# Reshaping a nanobody against a bacterial FeS cluster biogenesis protein

The starting design was a 118-residue nanobody (VHH) modelled across a helix and neighbouring strands of a bacterial FeS cluster biogenesis domain-containing protein. All structures and outcomes here were computed, not measured, with each effect judged by comparing predicted interfaces. Residues are numbered sequentially along each chain, without an antibody numbering scheme.

Target sequence: MVTITSKAASELRDIAAGENRQIVSLRIAAVRTHCMGGRGYTYRVEFEDSPAANDEISEHNGIKVYVDPASARYLKGAELDYIEALAETGFKINNPNVIAKCPCGHHDIFE

Starting nanobody: QVQLVESGGGLVQAGGSLRLSCVVSGSVDNVLRMGWYRQAPGKQRELVAAIGSLGNTRYVDSVKGRFTISKDNAKKTVYLQMNSLKPEDTADYFCNLLPSLSQPRGVWGQGTQVTVSS

The nanobody's CDR1 and CDR2 loops lay along the helix, where its Arg33 and Arg58 paired with the target's acidic Glu11 and Asp14. CDR3 reached over the strands, and framework residue Trp108 rested on target Thr89. Each candidate was made from the incumbent, the best design so far, and compared with it.

## The helix contacts and CDR3

The first candidate carried Ser53→Thr/Arg58→Gly/Leu101→Gly/Gly106→Asp. Ser53 had hydrogen-bonded to target Glu19, and Arg58 had formed salt bridges with Glu11 and Asp14. Leu101 had nestled among the target's Leu12, Val45, Glu46, Phe47 and Phe91, while Gly106 shared a backbone hydrogen bond with Thr89. The candidate ranked worse and had no reliable predicted pose. Removing both a charge pair and a hydrophobic side chain was plausibly costly, but no single replacement could be blamed.

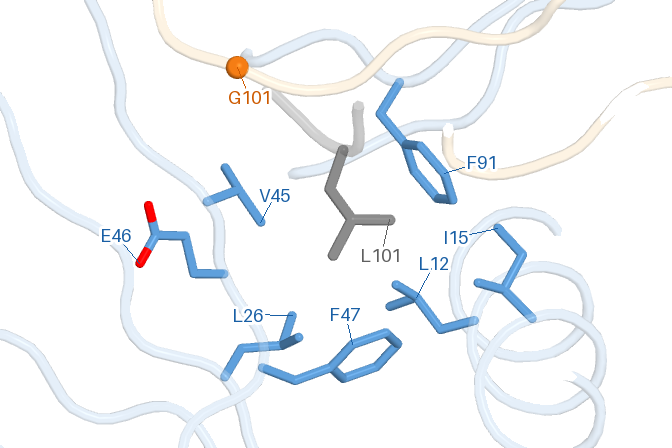
Leu101→Gly overlaid on the incumbent's pose near target Leu12, Val45, Phe47 and Phe91, with the old side chain gray, the new residue orange and target residues blue. Throughout, dashed lines are the polar contacts of just the one model drawn; the description keeps to bonds found in a majority of the models.

Next came Leu32→Phe/Ser53→Asp/Arg105→Asp/Gly106→Asp. Besides the bonds made by Ser53 and Gly106, this involved Leu32, which leaned on target Ile15, and Arg105, which only grazed target Glu88, Thr89 and His106. It also ranked worse, and could not be placed with confidence. Adding aspartates to face an already acidic surface may have caused repulsion.

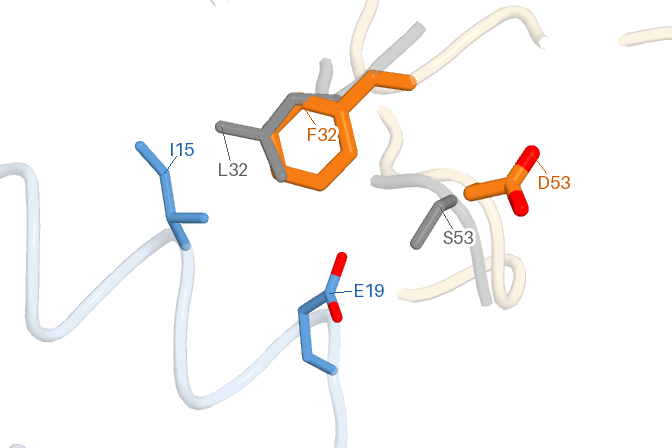
Ser53→Asp and Leu32→Phe overlaid on the incumbent's pose, beside target Glu19 and Ile15.

Arg58→Lys exchanged the partner of target Glu11 and Asp14 for another positive residue. The ranking was essentially unchanged, so the incumbent stayed. Lysine kept the packing and salt bridge with Asp14 but not the bridge to Glu11, suggesting that the latter added little.

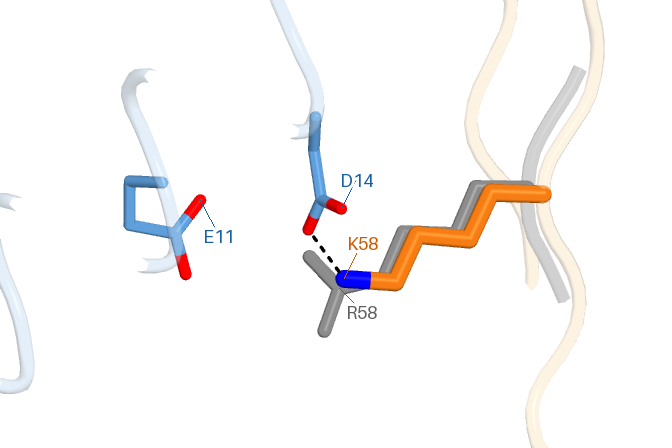
Arg58→Lys with target Glu11 and Asp14.

In Leu54→Val/Asn56→Ser/Leu98→Ile/Gly106→Val, Gly106 was replaced along with Leu54, which had packed against target Glu19, and Asn56, which had lain on Gly18 and hydrogen-bonded to the Ala17 backbone. Leu98 had merely brushed target Ile15, Gly90 and Phe91. The result ranked worse, with its pose uncertain. Valine and isoleucine branch close to the backbone and can constrain a loop, though the cause here remained unresolved.

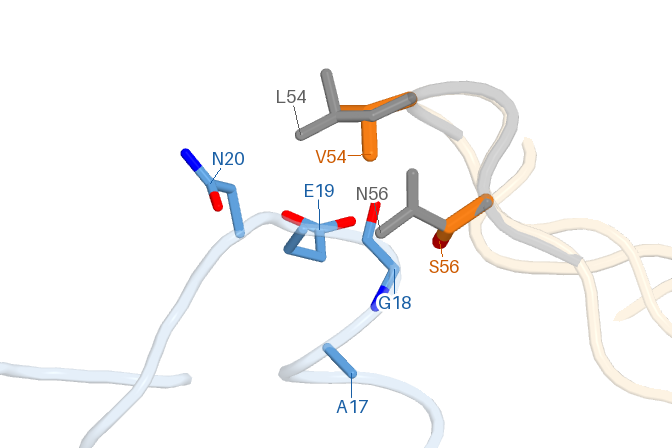
Asn56→Ser and Leu54→Val overlaid on the incumbent's pose, along target Ala17, Gly18, Glu19 and Asn20.

Leu32→Tyr/Ser53→Gly/Leu101→Ile/Arg105→Lys altered the contacts with target Ile15 and Glu19, the hydrophobic cluster around Phe91 and the light touch near Glu88. This combination ranked worse than the incumbent and yielded no dependable pose. Isoleucine has leucine's volume in a different shape, which may have mattered, but the accompanying replacements obscured its effect.

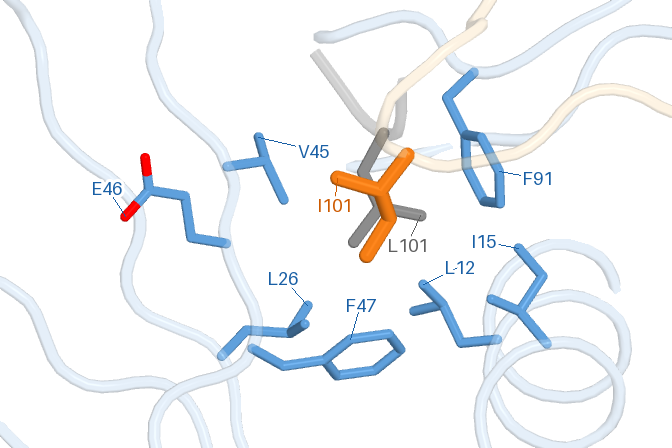
Leu101→Ile among target Leu12, Ile15, Val45, Phe47 and Phe91.

## CDR3 against the strands

Leu101→Gln changed only the side chain lodged between target Leu12, Val45, Phe47 and Phe91. It ranked worse, and the prediction no longer settled on a trustworthy pose. Glutamine is of broadly similar size, but its amide needs hydrogen-bond partners that this largely nonpolar pocket probably could not supply.

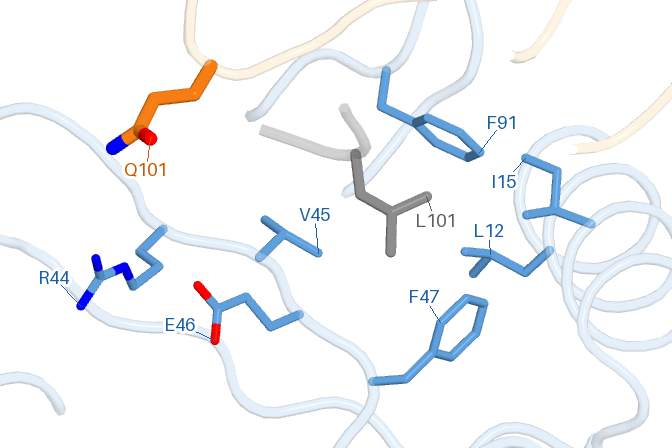
Leu101→Gln overlaid on the incumbent's pose, near target Leu12, Val45, Phe47 and Phe91.

Asn56→His/Leu101→Val/Pro104→Leu/Arg105→Ser followed. Asn56 had contacted target Ala17 and Gly18, Leu101 had filled the pocket, Pro104 had rested on target Lys92, and Arg105 had been peripheral. A worse ranking resulted, again without a convincing pose. The shorter valine may have underfilled the pocket, although the group's outcome said little about any one member.

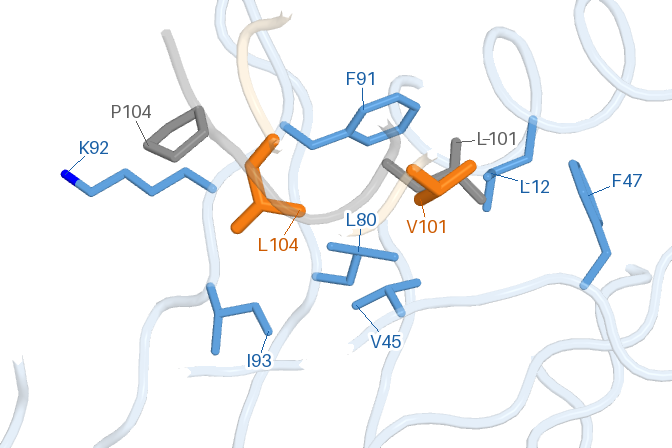
Leu101→Val and Pro104→Leu with target Leu12, Val45, Phe47, Phe91 and Lys92.

Leu101→Phe put an aromatic ring where leucine had met target Val45, Phe47 and Phe91. The candidate ranked worse, and its placement was unreliable. Hydrophobicity alone was apparently not enough. Taken with the glutamine result, this suggested a pocket that selected for size and shape as well as nonpolar character.

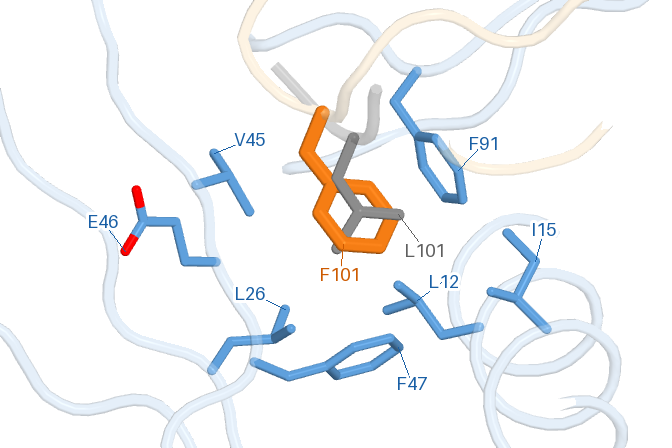
Leu101→Phe among target Leu12, Ile15, Val45, Phe47 and Phe91.

Pro104→Leu was then made alone, replacing the proline that lay against target Lys92. It ranked better and became the incumbent. Leucine kept that contact, reached target Ile83 and Glu88, and formed a backbone hydrogen bond with Phe91. Elsewhere, the nanobody's Leu54 gained packing on target Asn20 and Leu98 on Ile15, while Ser102 lost its bond to the Val45 backbone. A longer side chain and a freer backbone probably suited the strand surface. The earlier group containing this replacement had masked its benefit.

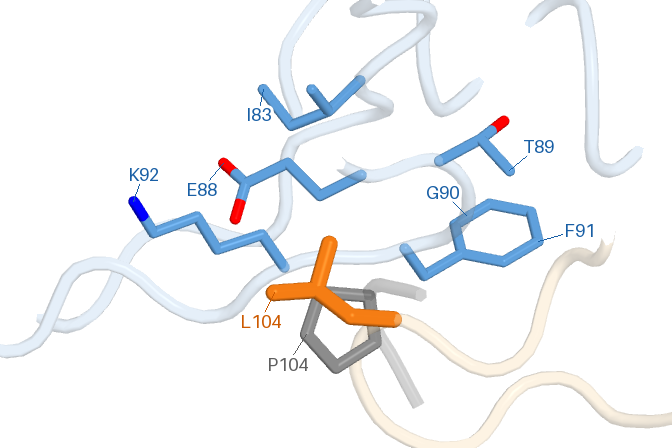
Pro104→Leu with target Ile83, Glu88, Phe91 and Lys92.

Ser53→Tyr/Leu98→Gly/Leu101→His/Leu104→Phe was built on the new incumbent. There Ser53 only skimmed target Gly18 and Glu19, while the leucines packed on Ile15, in the pocket and against Ile83, Glu88 and Lys92, respectively. This candidate ranked far worse, with no credible pose. It disturbed several nonpolar contacts at once, and a polar ring at position 101 was one likely liability.

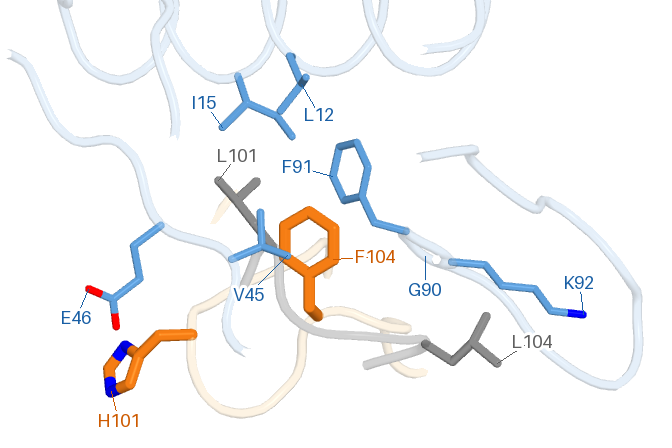
Leu104→Phe and Leu101→His overlaid on the incumbent's pose, near target Leu12, Val45, Phe91 and Lys92.

## CDR2 beside the helix

Arg58→Lys was repeated in the Leu104 background, where the arginine packed and paired with target Asp14. The two designs ranked about level, and arginine was retained. Lysine reproduced both interactions, so a positive charge near Asp14 seemed to serve in either form. Other contacts shifted without net benefit: for example, Ser102 regained its bond to target Val45, while Arg33 lost a salt bridge with Asp14.

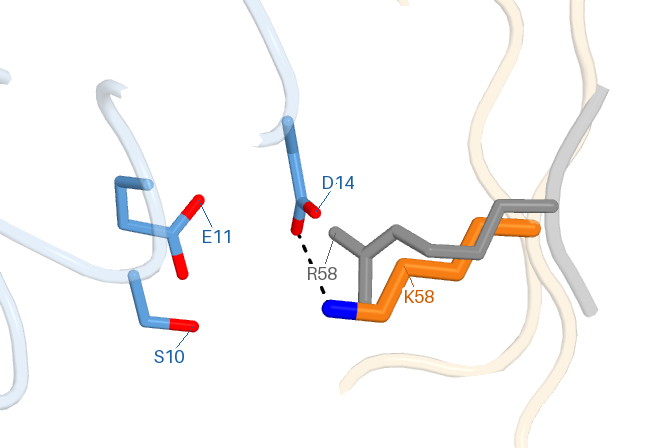
Arg58→Lys with target Ser10, Glu11 and Asp14.

Ser53→Tyr, on its own, enlarged a residue in slight contact with target Gly18 and Glu19. It ranked worse. The tyrosine only grazed Gly18, although framework Arg45 picked up a contact with target Leu86. The ring apparently found nothing useful to pack against, but the contacts did not clearly explain the decline.

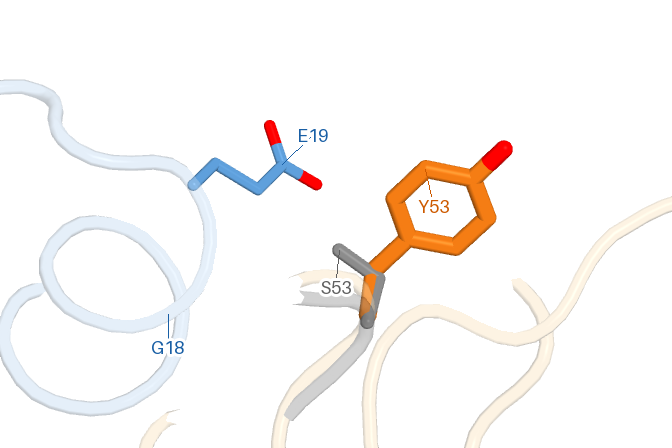
Ser53→Tyr beside target Gly18 and Glu19.

## The CDR3 backbone

Gly106→Gln added a side chain to the residue whose backbone bonded to that of target Thr89. The ranking was far worse, and no pose could be trusted. Glycine may have allowed a close approach or a backbone conformation difficult for other residues. That reading also fitted the earlier candidates carrying aspartate or valine here.

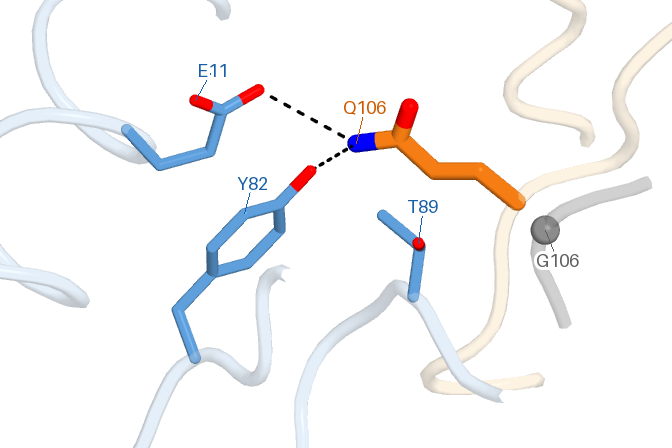
Gly106→Gln with target Glu11, Tyr82 and Thr89.

Gln103→Gly removed a side chain that had packed on target Tyr43. This candidate ranked better and took over as incumbent. Gly103 now made the backbone hydrogen bond to target Phe91 in place of Leu104. Ser102 recovered its bond to the Val45 backbone, Leu101 gained contact with Ile15, and Leu104 with Thr89. Glycine's flexibility probably let the loop settle against the strands, outweighing the lost packing.

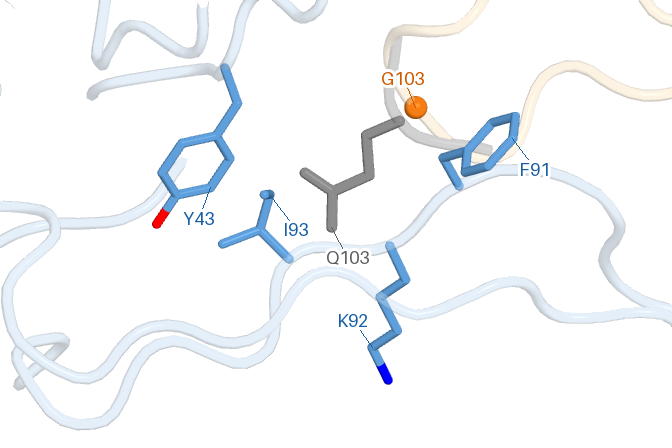
Gln103→Gly with target Tyr43, Phe91, Lys92 and Ile93.

## Around the target's Ile15, Gly18 and Glu19

The next candidate combined Gly52→Thr/Leu54→Glu/Asn56→Gly/Arg105→Asn. Gly52 had scarcely reached target Gly18, and Leu54 had packed on Glu19 and Asn20. Asn56 had lain on Gly18 and bonded to Asn20 and the Ala17 backbone, while Arg105 now shared a backbone bond with Thr89. The combination ranked far better and was carried forward whole.

Thr52 packed on and hydrogen-bonded to both target Gly18 and Glu19. Gly56 formed a backbone bond with Gly18, and Ser53 and the Glu54 backbone bonded to Glu19. Asn105 preserved the Thr89 bond. This network probably outweighed both the like charges of Glu54 and target Glu19 and some lost contacts, including the salt bridge from Arg33 to Asp14. No replacement was isolated, so the credit belonged to the set.

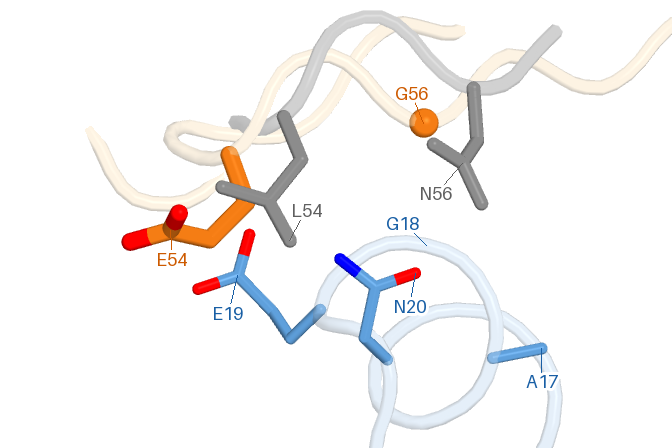
Leu54→Glu and Asn56→Gly along target Ala17, Gly18, Glu19 and Asn20.

Leu98→Phe enlarged a residue that by then only lightly touched target Ile15, Gly90 and Phe91. It ranked far worse. The ring packed on target Tyr82 and Gly90, and Leu104 regained Thr89, but Arg33 lost its hydrogen bond to Tyr82 and Arg58 its bridge to Glu11. The added bulk probably disrupted the polar contacts nearby.

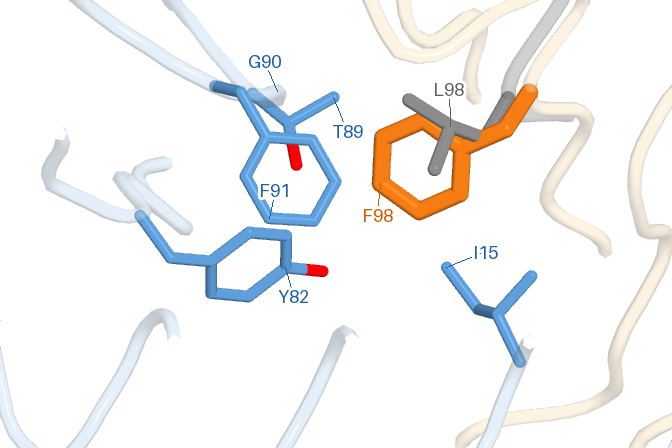
Leu98→Phe among target Ile15, Tyr82, Thr89, Gly90 and Phe91.

## The resulting complex

The best design carried Gly52→Thr/Leu54→Glu/Asn56→Gly/Gln103→Gly/Pro104→Leu/Arg105→Asn and ranked far better than the start. Its interface was predicted with confidence, and included framework contacts from Tyr37 to target Glu84 and from Trp108 to Ala85 and Leu86.

Final nanobody: QVQLVESGGGLVQAGGSLRLSCVVSGSVDNVLRMGWYRQAPGKQRELVAAITSEGGTRYVDSVKGRFTISKDNAKKTVYLQMNSLKPEDTADYFCNLLPSLSGLNGVWGQGTQVTVSS

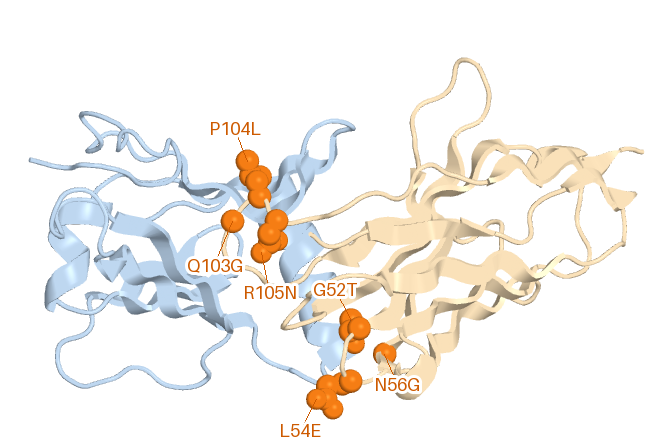
The whole final complex, with the target pale blue, the nanobody pale orange and side chains that differ from the start shown as orange spheres.

## What this target wants from a binder

On the strands, the predictions favored leucine at binder position 101, in the pocket formed by target Leu12, Val45, Phe47 and Phe91, and leucine at 104, against Ile83 and Lys92. Glycines at 103 and 106 suited backbone pairing with target Phe91 and Thr89.

Along the helix, they favored positive side chains facing target Glu11 and Asp14: Arg33 was present throughout, and arginine or lysine served at 58. Around target Gly18 and Glu19, the preferred design used compact hydrogen-bonding residues, Thr52 and Ser53, with glycine at 56. These came together with Glu54 and Asn105, whose separate value remained unknown.

The predictions argued against glutamine or phenylalanine at 101, a side chain at 106, and aromatic bulk at 53 or 98. Overall, they favored well-fitted aliphatic side chains on loops that could come close enough to hydrogen-bond with the target's backbone.